# Substitutions in a minibinder against an ABM domain-containing protein

Our target was an ABM domain-containing protein from Rhodobacterales.

Target sequence: MKEAAIAVVYPDEDTFEDHVQAVLAMLPGTRRFPGCLEAHAGINRDRFEIAIFHLWESLDHLDRYLTWRAERGDFDARSATMRREQEFRTFSVP

Starting binder sequence: GLEEEIKEDLEKMAEIEEVIAELLKEKDEVVKELKEAPEGEKERREELMNQIRQYLGKIIKQYPYYKRVGKKVVKKTKELMKELGLDN

Predicted starting complex, target first:
């Protein structure tokens, strides 16, 4: 059963565009990760919000992807700070 | 002073790293249990999947806080170097 992941992030205004570019640069790598079916970003410059959504062949594929990112410690010192906690949810896709 | 503040921030970063490592370890145990659960136990399997989803959410929410503290360390370290005349 497919799994969808939706995140909304809230970068600080002064580094917002840097974060937009960082997200856009990461999407091709996400799309190439095993089991990724789709990966997209939505950008709202009026509210300084970025929505990230991707679709996976299964929860296991999504889990492998996120675990891989966490273990790499992908902490770029140039990453934008956030003005509030991100939202993150996953859903089964019938 | 700045030295003490940097030390405190570094300790906070280490605490967050430990939280992430423990969450990953606990999540991996649930993943293993799910792989071992018989396919006929649908309610049990769904509960285990929901636990994995919750762990993934908790792990991801650590990153913004960790990055914020890390930026403070970089900023305070640069300030300390200027204070001590070590930025040449």
């Amino acid at each position: 059963m497919k799994e969808a992941a939706i995140a909304v992030v809230y970068p600080d205004e002064d580094t917002f565009e840097d974060h937009v570019q960082a997200v856009l640069a990461m999407l091709p790598g996400t799309r190439r990760f095993p089991g990724c079916l789709e990966a997209h970003a939505g950008i709202n410059r009026d509210r300084f919000e970025i929505a990230i959504f991707h679709l996976w062949e299964s929860l296991d594929h999504l889990d492998r992807y996120l675990t891989w990112r966490a273990e790499r410690g992908d902490f770029d010192a140039r990453s934008a700070t956030m003005r509030r906690e991100q939202e993150f949810r996953t859903f089964s896709v019938p | 002073g700045l030295e003490e503040e940097i030390k405190e921030d570094l300790e906070k970063m280490a605490e967050i790293e430990e939280v992430i490592a423990e969450l990953l370890k606990e999540k991996d145990e649930v993943v293993k249990e799910l792989k071992e659960a018989p396919e006929g136990e649908k309610e049990r399997r769904e509960e285990l999947m929901n636990q994995i989803r919750q762990y993934l959410g908790k792990i991801i929410k650590q990153y913004p806080y960790y990055k914020r503290v890390g930026k403070k360390v970089v900023k305070k370290t640069k300030e300390l170097m200027k204070e001590l005349g070590l930025d040449n």

Nobody measured binding here; all the structures and outcomes were predicted by computer.

## The middle of the second helix

The first candidate put isoleucine in place of Val31, phenylalanine in place of Met49 and proline in place of Ile60. On the target, the valine had grazed Asp63, the methionine had rested on Leu59, and the isoleucine had met Phe88 and made a backbone hydrogen bond with Gln86. Following these substitutions, the complex showed greatly impaired predicted binding, and the binder could not be placed reliably. Proline may have disrupted the helix, though it was never tested alone.

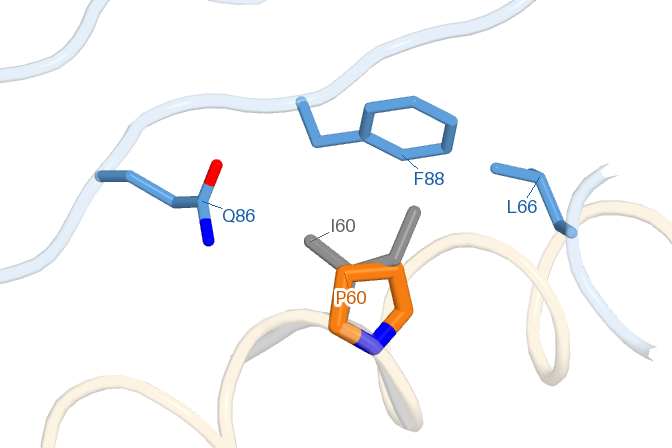
Proline in place of Ile60, overlaid on the earlier pose near target Leu66, Gln86 and Phe88, with the old side chain gray, the new one orange and target residues blue. Dashes in these pictures mark polar contacts in a single prediction; the description keeps to bonds found in a majority of the models.

Again from the start came histidine in place of Val31, histidine in place of Ile60, and phenylalanine in place of Pro64, which had brushed the target's Met82 and Gln86. This variant was predicted to bind worse, and its position was uncertain. Polar histidine perhaps suited the target's Phe88 poorly, but any of the three could have been responsible.

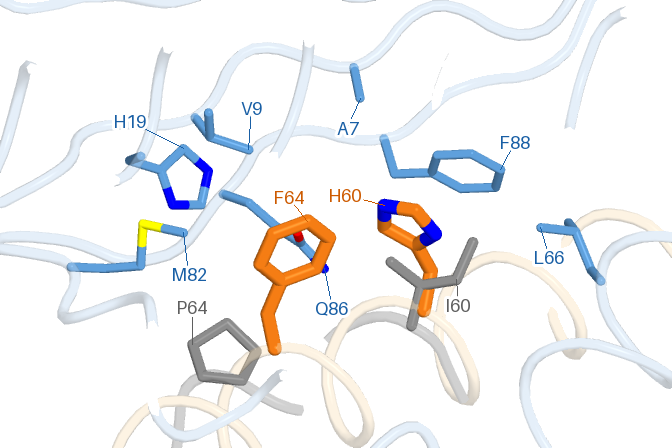
Histidine in place of Ile60 and phenylalanine in place of Pro64, near target Met82, Gln86 and Phe88.

The next candidate combined phenylalanine in place of Met49, arginine in place of Leu56 and lysine in place of Ile59. On the target, the methionine had touched Leu59, the leucine Asp63 and Leu66, and the isoleucine, faintly, Ala70. The combination appeared highly detrimental to modelled binding, leaving the start ahead. No dependable arrangement emerged; one possible cost was burying new charges against nonpolar surface.

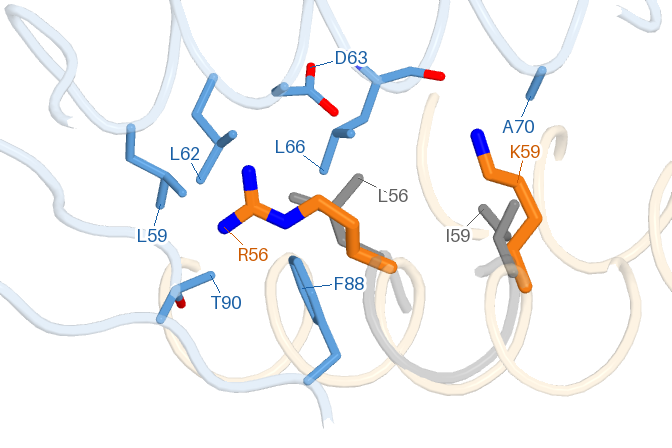
Arginine in place of Leu56 and lysine in place of Ile59, overlaid on the earlier pose near target Asp63, Leu66 and Ala70.

Then came tryptophan in place of Leu56, that same leucine against the target's Asp63 and Leu66. For this variant, binding probably improved greatly, according to the prediction, and it became the best design so far. Tryptophan kept the target's Leu66, reached Thr67 and hydrogen-bonded to Asp63. Its broad ring, with an NH on one edge, plausibly fitted this partly polar patch well enough to outweigh contacts lost by the binder's Tyr63 and Lys67.

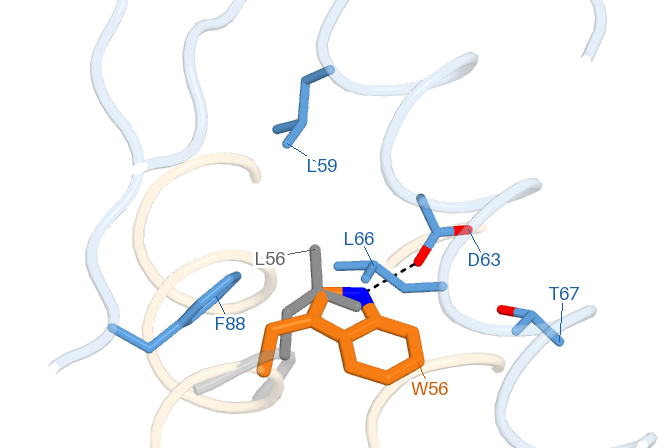
Tryptophan in place of Leu56, near target Asp63, Leu66 and Thr67.

## The polar rim

Onto that design went leucine in place of Lys27, leucine in place of Arg53 and arginine in place of Lys71. The binder's Lys27 had bonded to the target's Asp63 and Thr67; Arg53 had engaged target Glu3, Leu59 and Ser92; and Lys71 had leaned on target Thr81. Following these substitutions, computed binding was severely impaired, and they were dropped. The binder had no trustworthy placement, possibly because leucines cannot replace salt bridges to the target's Asp63 and Glu3.

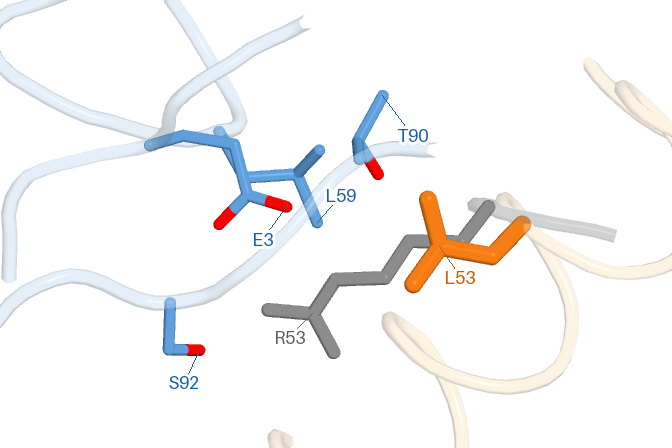
Leucine in place of Arg53, overlaid on the earlier pose near target Glu3, Leu59 and Ser92.

Another candidate had histidine in place of Lys35, histidine in place of Pro64 and glycine in place of Lys67. Lys35 had sat near the target's similarly charged Arg64, Pro64 had grazed target Met82 and Gln86, and Lys67 had skimmed the target between Phe75 and Ala80. This variant was predicted to bind better, and all three substitutions were carried forward.

The binder shifted. Its His35 hydrogen-bonded to target Asp60, His64 lay against target Arg84 and Glu85, and Lys71 gained a salt bridge to target Asp12. Glycine may have let the helix settle differently, but we cannot divide the credit from this candidate.

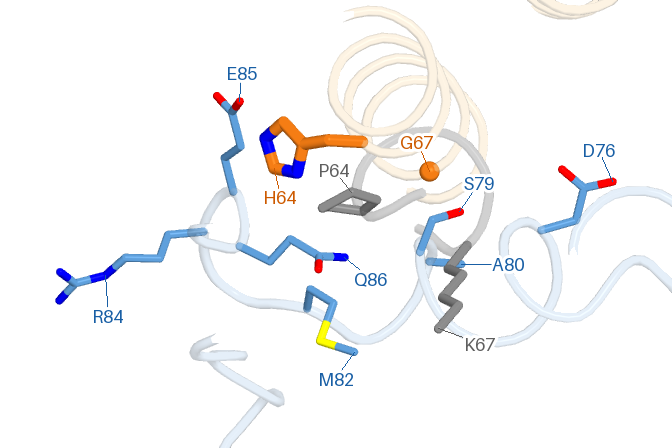
Glycine in place of Lys67 and histidine in place of Pro64, near target Ser79, Ala80, Arg84 and Glu85.

## The nonpolar surface from the target's Leu59 to Phe75

Next was valine in place of Ile52, which had rested on the target's Leu59. The substitution appeared inconsequential for predicted binding and was not kept. Valine reached the same leucine, so isoleucine's extra carbon seemed dispensable.

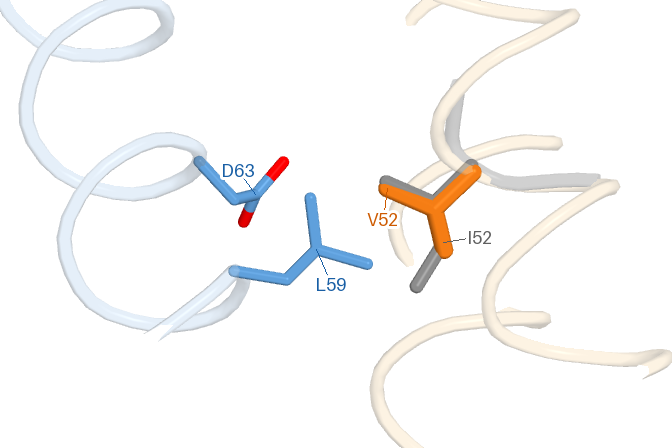
Valine in place of Ile52, near target Leu59 and Asp63.

Then came arginine in place of Val31, tryptophan in place of Ile52 and tyrosine in place of Arg53. The valine had grazed target Asp60 and Asp63, the other two had touched target Leu59, and Arg53 had paired with target Glu3. For this variant, binding probably deteriorated sharply, by the prediction, so it was set aside.

Yet Arg31 formed salt bridges with those aspartates, Trp52 spread across target Leu59, Leu62, Asp63 and Thr90, and Tyr53 bonded to target Arg89. Crowding or the lost bridge to Glu3 may have mattered, but added contacts were clearly a poor guide.

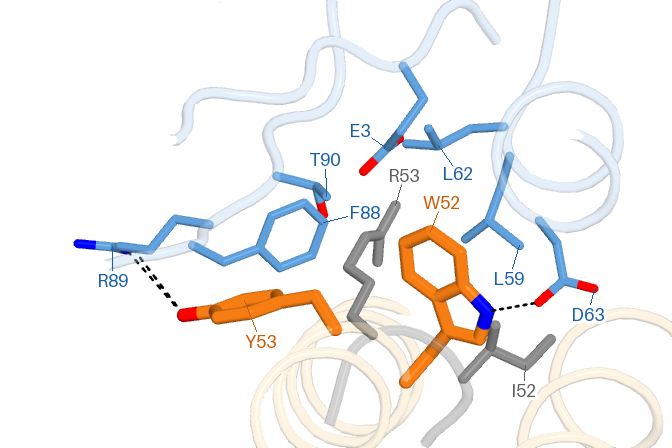
Tryptophan in place of Ile52 and tyrosine in place of Arg53, near target Glu3, Leu59, Asp63 and Arg89.

The next substitution was phenylalanine in place of Ile60, which had lain against the target's Gln86 and Phe88. Following it, the complex showed improved predicted binding, and this became the best design so far. The ring nestled among the target's Leu66, Phe75 and Phe88, probably filling that aromatic, nonpolar hollow more fully than isoleucine had.

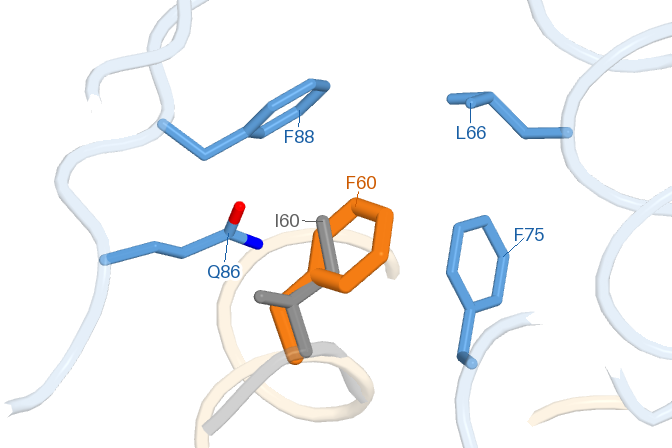
Phenylalanine in place of Ile60, near target Leu66, Phe75 and Phe88.

## The loop around the target's Ala80

With Phe60 retained, a candidate put tyrosine in place of Gly67, which had scarcely met the target's Ser79 and Ala80. This variant was predicted to bind far worse, and glycine stayed. Tyrosine pressed on both residues, while the binder lost Tyr66's contact with target Asp76 and Lys71's hydrogen bond to the target's Ala80 backbone. The bulky ring may have pushed its neighbours out of position.

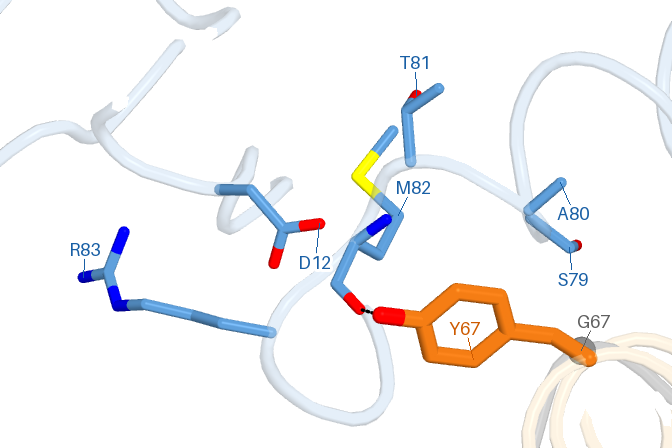
Tyrosine in place of Gly67, near target Ser79 and Ala80.

One helical turn along came phenylalanine in place of Gly70, which had just brushed the target's Ala80. This appeared to matter little for computed binding and was not adopted. The ring settled on that alanine, but the binder's Lys71 lost its bond to the alanine's backbone, so gain and loss perhaps cancelled.

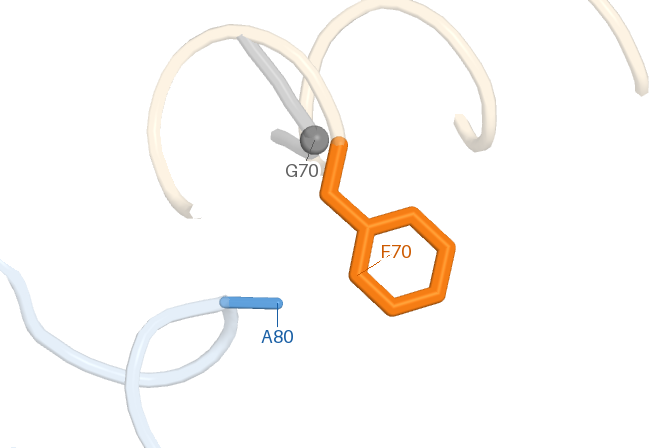
Phenylalanine in place of Gly70, near target Ala80.

Another candidate joined asparagine in place of Arg53, tryptophan in place of Tyr63 and leucine in place of Gly67. On the target, the arginine had engaged Glu3, Leu59 and Ser92, the tyrosine had covered Phe75 and Asp76, and the glycine had skimmed Ser79 and Ala80. For this variant, modelled binding probably deteriorated greatly, and none of it was kept.

Asn53 bonded to target Thr90 instead, Trp63 only grazed target Gly73, and Leu67 met target Ala77. Salt bridges to the target's Glu3 and Glu85 disappeared, a likely cost, although no single substitution can take the blame.

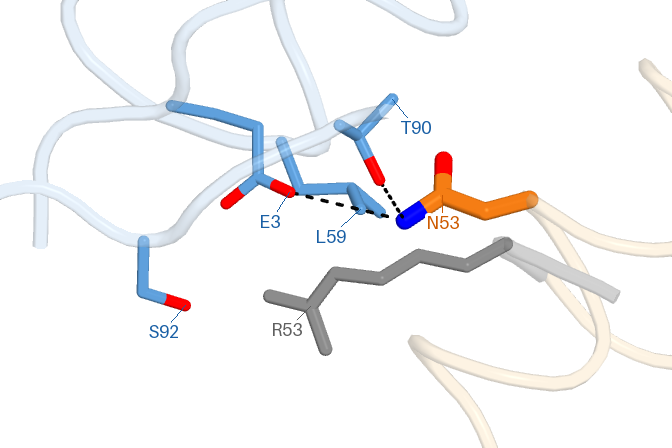
Asparagine in place of Arg53, near target Glu3, Thr90 and Ser92.

Then came leucine in place of Lys71, which had paired with the target's Asp12 and hydrogen-bonded to its backbone at Ala80 and Met82. Following this substitution, the complex showed impaired predicted binding, so lysine remained. Leucine hardly reached target Ala80 and made none of those bonds, suggesting that the loop favored a long side chain with a positive tip.

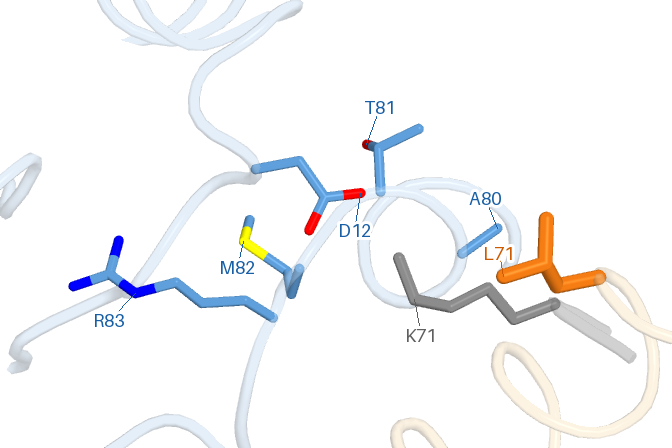
Leucine in place of Lys71, near target Asp12, Ala80 and Met82.

## Around the target's Asp60 and Asp63

Next was lysine in place of Ile52, which by now touched the target's Leu59 and Asp63. This variant was predicted to bind worse and was discarded. Lysine kept those contacts and added a salt bridge to target Asp60, but stripping water from its charge may have cost more than the bridge returned.

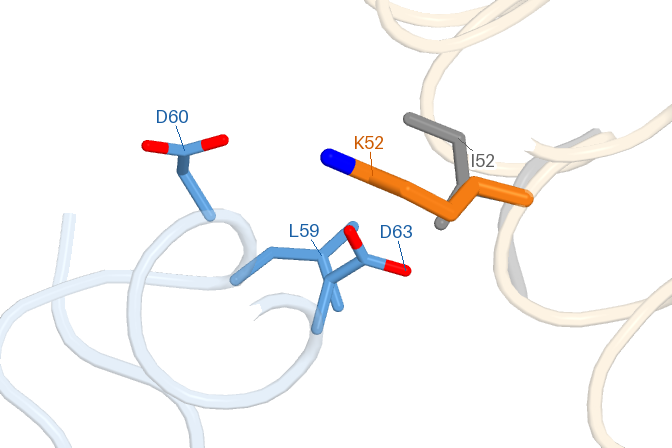
Lysine in place of Ile52, near target Leu59, Asp60 and Asp63.

Another candidate put tyrosine in place of Trp56, which had bonded to the target's Asp63 and rested on its Leu66 and Thr67. The substitution appeared detrimental to computed binding, and tryptophan stayed. Tyrosine kept the hydrogen bond and reached target Leu59, Phe88 and Thr90, but left Thr67. So tryptophan's advantage probably depended on its shape and placement, beyond the hydrogen bond alone.

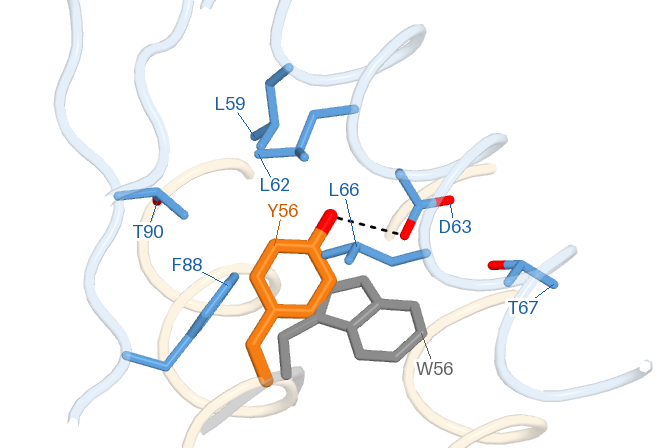
Tyrosine in place of Trp56, near target Asp63, Leu66, Thr67 and Phe88.

Then came lysine in place of His35, restoring the starting residue where histidine had hydrogen-bonded to the target's Asp60. For this variant, predicted binding probably persisted about unchanged, and histidine was retained. Lysine paired with target Asp60 but sat near target Arg64, perhaps balancing attraction against repulsion. This suggested that the earlier three-part gain owed more to the binder's His64, Gly67 or both.

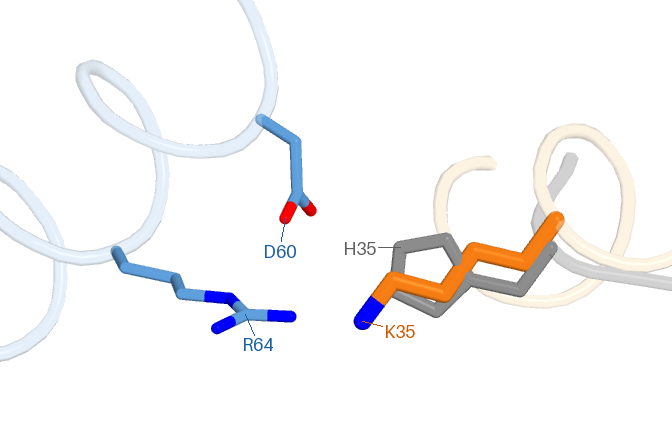
Lysine in place of His35, near target Asp60 and Arg64.

## The interface as a whole

The best design overall carried His35, Trp56, Phe60, His64 and Gly67. It was predicted to bind far better than the start, with a confidently modelled interface.

Final binder sequence: GLEEEIKEDLEKMAEIEEVIAELLKEKDEVVKELHEAPEGEKERREELMNQIRQYWGKIFKQYHYYGRVGKKVVKKTKELMKELGLDN

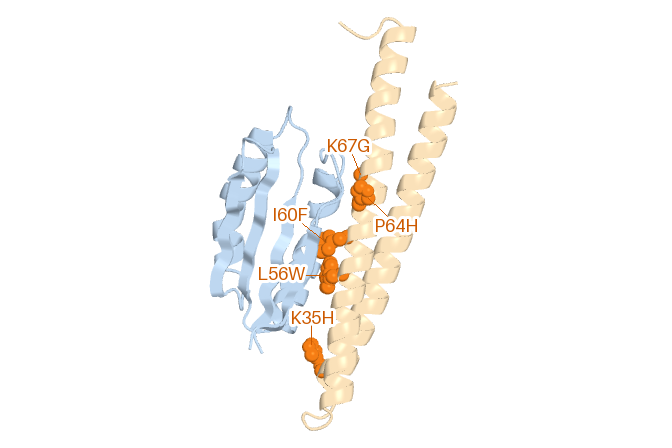
The final complex, with the target pale blue, the binder pale orange and side chains that differ from the start as orange spheres.

So what did this target want? At the centre, the predictions favored two particular aromatics, each supported by a single substitution: binder Trp56 against target Asp63, Leu66 and Thr67, and binder Phe60 among target Leu66, Phe75 and Phe88. Beside them, binder position 52 did best with a modest nonpolar side chain, isoleucine or valine.

Around that centre, they favored positive residues facing the target's acids. The clearest case was binder Lys71, reaching target Asp12 and the loop backbone. The binder's Lys27, Arg53 and Lys61 paired with target Asp63, Glu3 and Glu85, respectively, though none was tested alone. Binder positions 35 and 70 tolerated the alternatives tried.

The predictions argued against a bulky ring at binder position 67, lysine at 52, tyrosine at 56 and leucine at 71. Less certainly, because these came in groups, they disfavored proline or histidine at 60, arginine at 56 and giving up Arg53. Throughout, they favored a side chain that fitted its patch over one that merely touched more of the target.